Scientist: The target is a cupin type-2 domain-containing protein from Deinococcus: MNEKIDFSDLAAQAKDLYTNVLTTQTNNHSVRMSVFSGQYPWHHHPDSDETFICLQGVLTLEFRDQGPVVLTPGQAYTVPKGTSHRSHGSGRTVNLSIGVEGRATVMEE

The starting binder is this nanobody: QVQLQESGGGLVQAGGSLRLSCAASGTDVSINVMGWYRQAPGKEREFVATIYTDGATNYADSVKGRFTISRDNAKNTVYLQMNSLKPEDTAVYYCAVYAVGRRTSSNAPGYWGQGTQVTVSS

A model of the two together, with the target as the first chain:
Amino acid sequence: MNEKIDFSDLAAQAKDLYTNVLTTQTNNHSVRMSVFSGQYPWHHHPDSDETFICLQGVLTLEFRDQGPVVLTPGQAYTVPKGTSHRSHGSGRTVNLSIGVEGRATVMEE
Amino acid sequence: QVQLQESGGGLVQAGGSLRLSCAASGTDVSINVMGWYRQAPGKEREFVATIYTDGATNYADSVKGRFTISRDNAKNTVYLQMNSLKPEDTAVYYCAVYAVGRRTSSNAPGYWGQGTQVTVSS
Repeated sequence: MNEKIDFSDLAAQAKDLYTNVLTTQTNNHSVRMSVFSGQYPWHHHPDSDETFICLQGVLTLEFRDQGPVVLTPGQAYTVPKGTSHRSHGSGRTVNLSIGVEGRATVMEE
Repeated sequence: QVQLQESGGGLVQAGGSLRLSCAASGTDVSINVMGWYRQAPGKEREFVATIYTDGATNYADSVKGRFTISRDNAKNTVYLQMNSLKPEDTAVYYCAVYAVGRRTSSNAPGYWGQGTQVTVSS
């Protein structure tokens, strides 16, 4: 039997400027939670899409040569595999990210 | 009732400069993501620049190094400094805000200004 996950409780335990933790898995996909504010650098995942779900704050997904996608709590967006992006958290921001477990991350800076 | 009013457009020779202003009311530019877009005749509106609440900026590759977005929180105003202008920069320029709490199924900004025409002659 698996236990229920309370993301609010998990987020409340975060003490660092940036926290990223594995919360659960389904098949070969991981559900990770980030708690942060500020900027995560340009990167892409050549072998996985990445779905972002905003739970708290304002999560902005930034792309090259196009405008951002701004997520408020309850909104989600899937960044296709191979797409360069970076993330910005306005205020204390909590998001989930879902993609293939063990996916490659290619930093571009 | 968010209102964005652009100004500072006009006719300018290639290689020249213009500074666009966007006066905001009904929203606070210091706590919202603000941006500039442009639309040339017969084309879709395209991204130009974004300024985030912490002051970080992002630009379309076509304007990087030539355009600078900034803001003056005391005046509730966002600026676009456009240098080294090219005929390809000819467009209507729109100020935009990604207001927090607006629900939409679109990736587009929540509110737009009326636009200001920039014409760059060769």

Colleague: The structures and binding effects are computed rather than measured, so they may be mistaken.

Scientist: Numbering sequentially along each chain, what happens with asparagine in place of the binder's Asp54 and serine in place of Tyr98?

Colleague: Predicted affinity falls, so the starting design remains the baseline. Asp54 rests against target His88, and Tyr98 covers target Pro68 and Val70. The variant has no reliable modelled placement, and the two effects can't be separated.

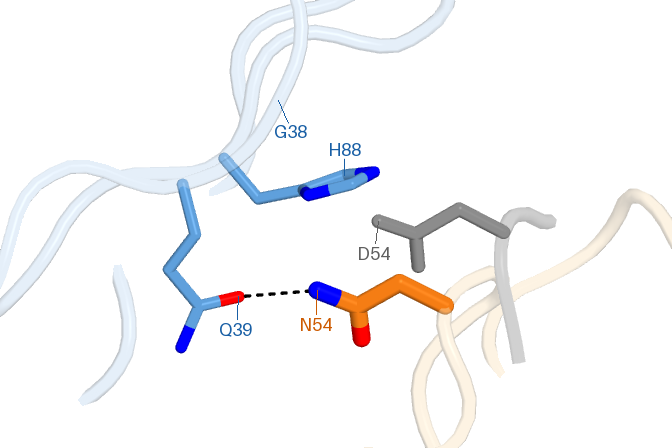
Asparagine (orange) in place of binder Asp54 (gray), with target Gly38, Gln39 and His88 in blue. These views use one predicted model apiece and draw its polar contacts as dashes; the text follows the consensus of the predictions, so the two can differ.

Scientist: What about isoleucine in place of Ser30 and leucine in place of Ala56?

Colleague: The pair is predicted to stabilize the complex and becomes the baseline. Position 30 has no lasting target contact either way, while Leu56 lies against target Gln39, which alanine only grazes. Elsewhere, binder Asn32 gains a hydrogen bond to target Ser90, binder Thr50 meets target Pro68, and binder Phe47 trades that proline for target Asp65. Neither edit alone can take the credit.

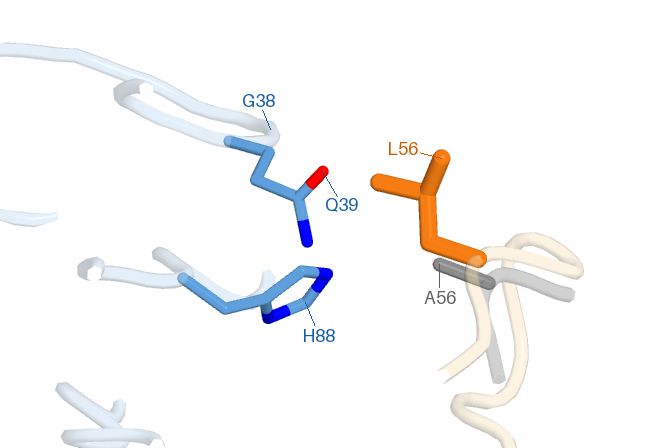
Leucine in place of binder Ala56, with target Gly38, Gln39 and His88.

Scientist: And leucine in place of Asn32, alanine in place of Leu56 and serine in place of Thr104?

Colleague: The modelled interaction gets weaker. Position 32 exchanges hydrogen bonds to target Thr60 and Ser90 for contact with target Val58, which binder Val100 loses. Ala56 only brushes the target, and position 104 loses its backbone hydrogen bond to target Gln75. The missing polar contacts may contribute.

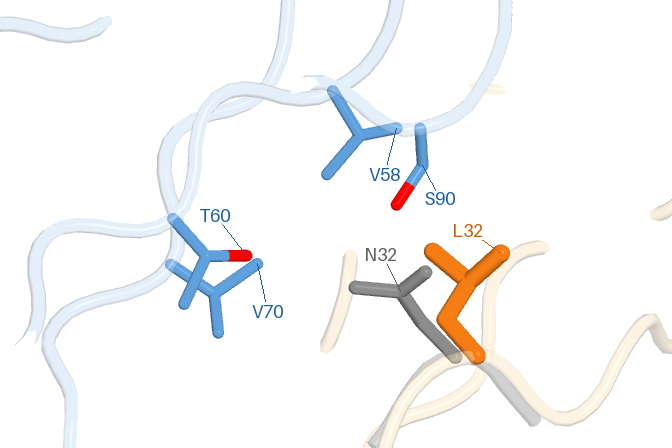
Leucine in place of binder Asn32, with target Val58, Thr60, Val70 and Ser90.

Scientist: What does serine in place of Tyr98 do alone?

Colleague: It is predicted to be severely damaging, and no dependable binding arrangement emerges. Tyrosine's broad ring suits the nonpolar patch of target Pro68 and Val70, which a small, polar serine probably cannot cover.

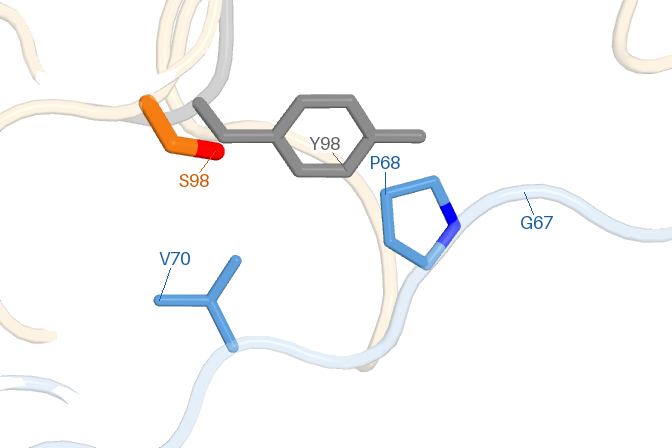
Serine in place of binder Tyr98, with target Gly67, Pro68 and Val70.

Scientist: How about proline in place of Asp54, aspartate in place of Arg103 and phenylalanine in place of Asn107?

Colleague: Predicted affinity falls sharply. In the baseline, Asp54 hydrogen-bonds to target His88, Arg103 bonds to the backbone of target Pro73 and touches target Gln75, and Asn107 meets target Val69. Proline's rigidity, the charge reversal or the bulkier ring could each disturb these, but the variant's placement is too uncertain to tell.

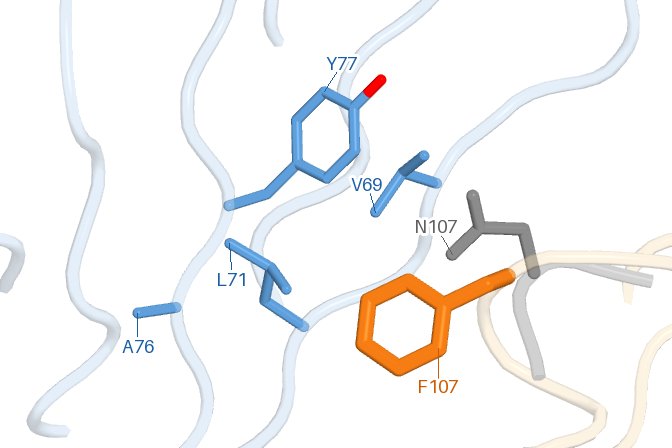
Phenylalanine in place of binder Asn107, with target Val69, Leu71, Ala76 and Tyr77.

Scientist: And aspartate in place of Asn58?

Colleague: That is predicted to destabilize the complex greatly, leaving no trustworthy bound structure. Asn58 sits against target Trp42 and hydrogen-bonds to the backbone of target Phe63. Aspartate has a similar shape, so its negative charge or its lack of a side-chain hydrogen-bond donor may be responsible.

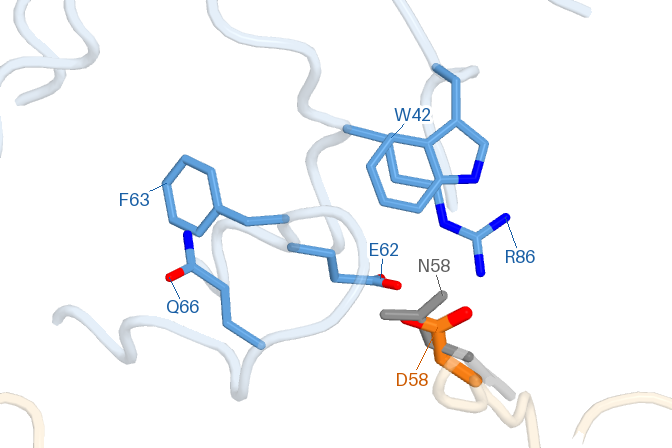
Aspartate in place of binder Asn58, with target Trp42, Glu62 and Phe63.

Scientist: What of asparagine in place of Asp54 with isoleucine in place of Thr57?

Colleague: The modelled interaction gets much weaker. Asp54 bonds to target His88, and Thr57 makes a backbone hydrogen bond to target Arg86. Isoleucine could in principle keep a backbone bond, but without a credible model of this complex the cause stays open.

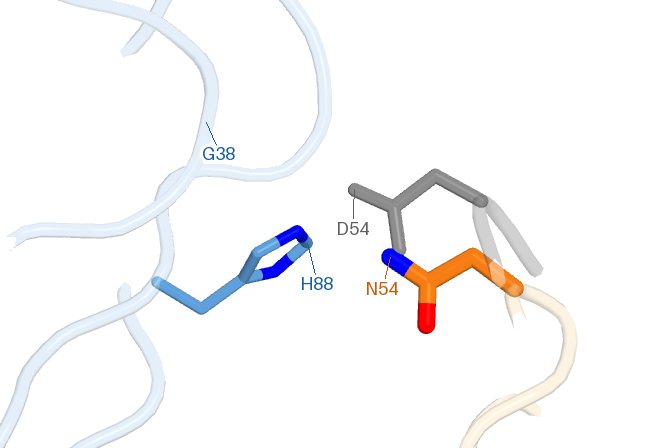
Asparagine in place of binder Asp54, with target Gly38 and His88.

Scientist: What about serine in place of Thr50?

Colleague: It is predicted to diminish binding. Threonine touches target Pro68, whereas serine makes no persistent contact. The missing methyl group probably supplies that reach to the nonpolar proline ring.

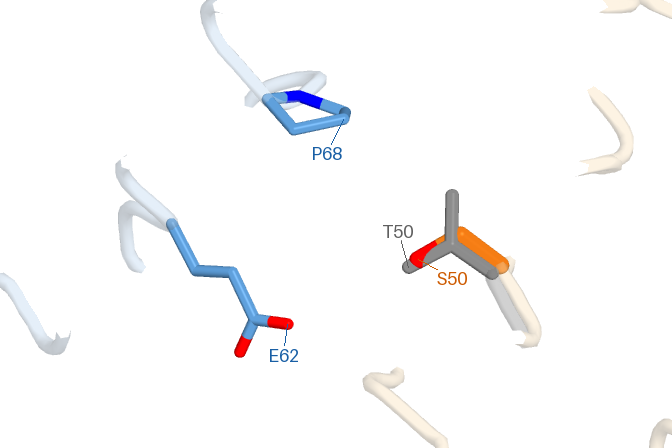
Serine in place of binder Thr50, with target Glu62 and Pro68.

Scientist: And phenylalanine in place of Val29, arginine in place of Tyr52 and glycine in place of Ala108?

Colleague: Predicted affinity rises, and all three edits enter the baseline. Positions 29 and 108 have no stable target contact before or after. Tyr52 lies against target Thr60, Glu62 and His88, hydrogen-bonding to the glutamate. Arg52 keeps the histidine contact, forms a salt bridge with that glutamate and bonds to target Gln39. Meanwhile, binder Leu56 shifts from target Gln39 to Arg86, and binder Asp54 and Arg103 lose their respective links to target His88 and Gln75. The salt bridge plausibly outweighs repulsion from nearby target Arg86, though this variant doesn't isolate it.

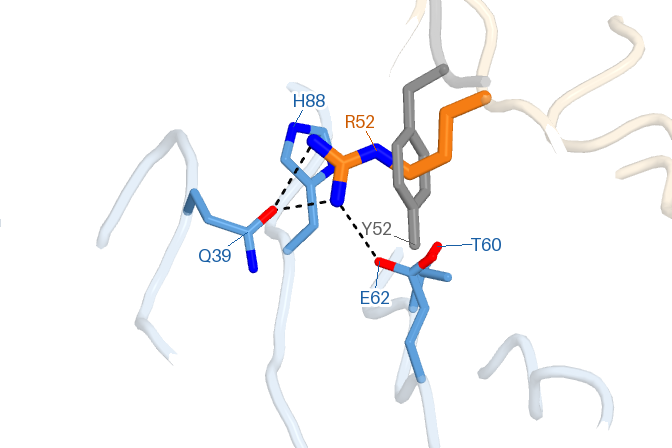
Arginine in place of binder Tyr52, with target Gln39, Thr60, Glu62 and His88.

Scientist: What happens with histidine in place of Asp54 and serine in place of Tyr98?

Colleague: Together they are predicted to be very damaging, and the binder can't be placed with confidence. Asp54 only skims target His88 in this baseline, while Tyr98 still covers target Pro68 and Val70. Given the earlier result for serine alone, losing the ring may be explanation enough.

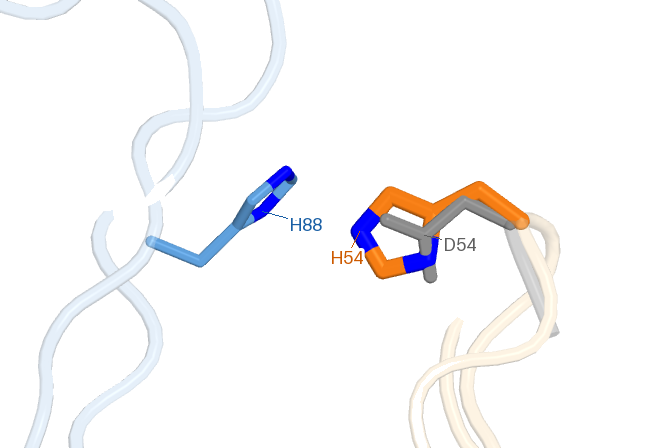
Histidine in place of binder Asp54, overlaid on the baseline's pose, with target His88.

Scientist: And alanine in place of Leu56, by itself?

Colleague: It is predicted to boost binding and is carried forward. Leucine leans on target Arg86, while alanine just grazes that residue and target Gln39. Binder Asp54 regains its hydrogen bond to target His88, and binder Asn107 regains contact with target Val69. With Arg52 present, a smaller neighbour may let the loop settle better.

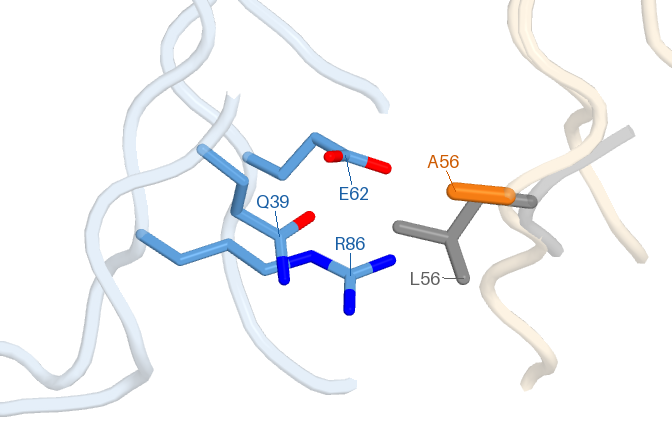
Alanine in place of binder Leu56, with target Gln39, Glu62 and Arg86.

Scientist: How does aspartate in place of Asn58 fare on this baseline?

Colleague: Predicted affinity again falls steeply. The contacts with target Trp42 and Phe63 disappear, and the new carboxylate sits near target Glu62, suggesting charge repulsion. Binder Val100 and Asn107 also lose target Val58 and Tyr77 respectively, although binder Thr50 picks up target Pro68.

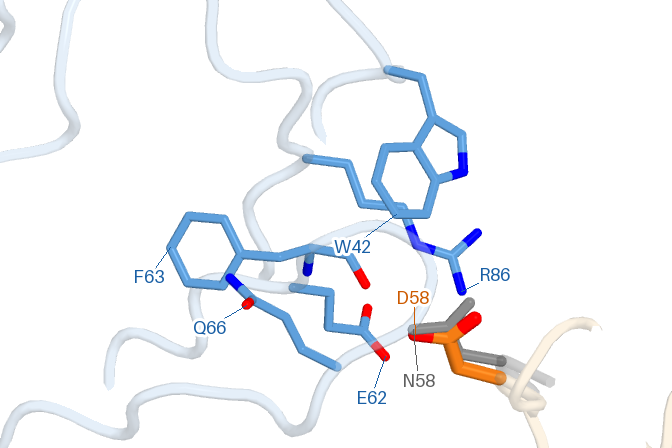
Aspartate in place of binder Asn58, with target Trp42, Glu62 and Phe63.

Scientist: And valine in place of Asn58?

Colleague: It is predicted to be tolerated, with essentially no change, so the baseline keeps asparagine. Valine gives up the bond to the target backbone but nestles against target Trp42 and Glu62. Binder Thr50 gains a contact, while Asp54 and Val100 lose theirs. That backbone bond thus seems dispensable, pointing to charge as aspartate's problem.

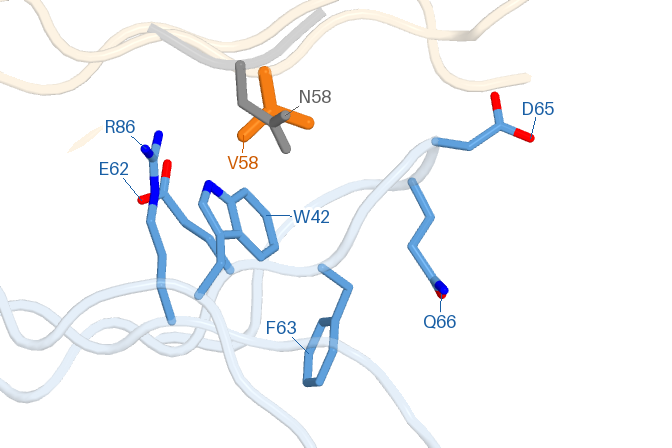
Valine in place of binder Asn58, with target Trp42, Glu62 and Phe63.

Scientist: What about asparagine in place of Asp54 plus aspartate in place of Asn58?

Colleague: The combination is predicted to destabilize the complex severely, with no convincing bound arrangement. Net charge is preserved, but the residues bonding to target His88 and Phe63 both change. An acid near target Glu62 could account for the result by itself.

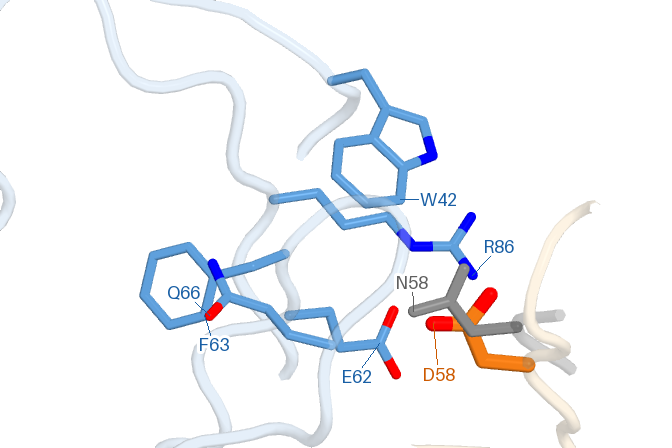
Aspartate in place of binder Asn58, with target Trp42, Glu62, Phe63 and Arg86.

Scientist: And aspartate in place of Asn32, leucine in place of Asp54 and threonine in place of Asn58?

Colleague: The modelled interaction gets far weaker. Position 32 loses its hydrogen bonds to target Thr60 and Ser90, and Leu54 lets go of target His88. Thr58 bonds to target Glu62 instead of engaging target Trp42 and Phe63. New contacts from binder Thr50, Arg52 and Arg103 apparently don't compensate, and no single edit can be blamed.

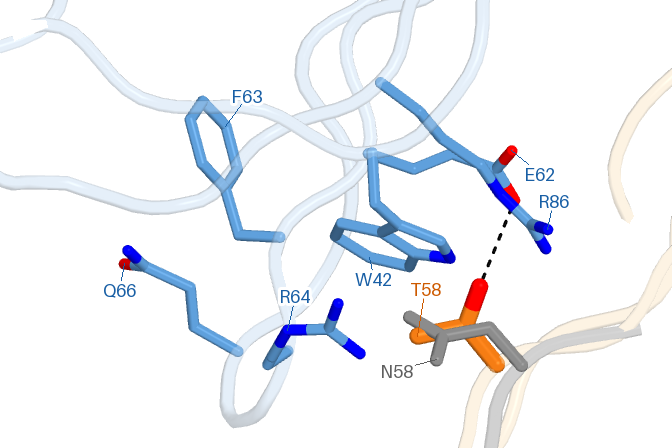
Threonine in place of binder Asn58, with target Trp42, Glu62 and Phe63.

Scientist: What of histidine in place of Arg52 and leucine in place of Tyr98?

Colleague: They are predicted to diminish binding greatly. His52 hydrogen-bonds to target Glu62 and His88 but lacks the salt bridge and the bond to target Gln39. Leu98 still touches target Pro68 and Val70. Contacts shift elsewhere too, with binder Asn32 losing its bond to target Thr60. The lost charge, the lost aromatic ring or both could matter.

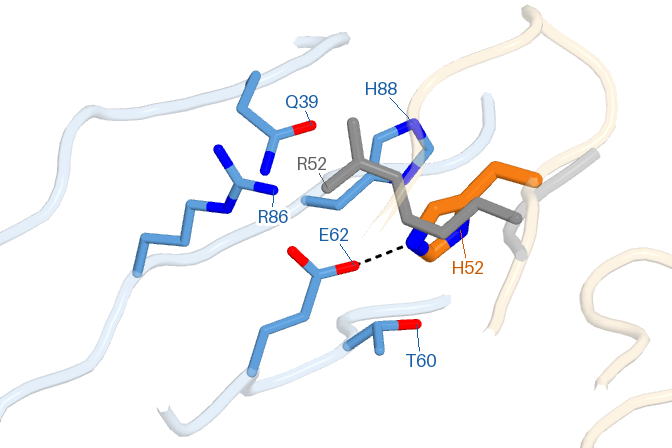
Histidine in place of binder Arg52, with target Gln39, Thr60, Glu62, Arg86 and His88.

Scientist: Which design comes out best overall?

Colleague: The one carrying Phe29, Ile30, Arg52 and Gly108, with position 56 back to alanine. Its predicted affinity is far above the starting design's, and its interface is modelled with confidence: QVQLQESGGGLVQAGGSLRLSCAASGTDFIINVMGWYRQAPGKEREFVATIRTDGATNYADSVKGRFTISRDNAKNTVYLQMNSLKPEDTAVYYCAVYAVGRRTSSNGPGYWGQGTQVTVSS

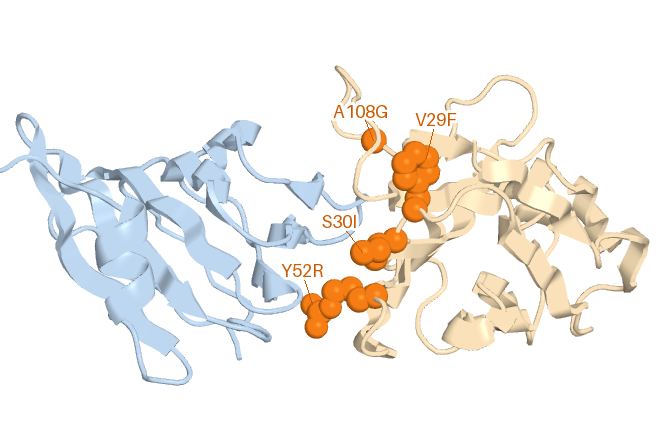
The final complex, with the target pale blue, the binder pale orange and side chains that differ from the start as orange spheres.

Scientist: So what does this target want from a binder?

Colleague: The predictions most clearly favor a broad side chain like tyrosine at binder position 98, over target Pro68 and Val70, and a neutral asparagine or valine at 58, beside target Trp42 and Glu62. They prefer threonine to serine at 50 and, alongside Arg52, alanine to leucine at 56.

More tentatively, because these positions change only in combinations, they favor arginine at 52 to pair with target Glu62, aspartate at 54 for target His88, and asparagine at 32 for target Thr60 and Ser90. Above all, they argue against a negative charge at binder position 58 and a small, polar residue at 98.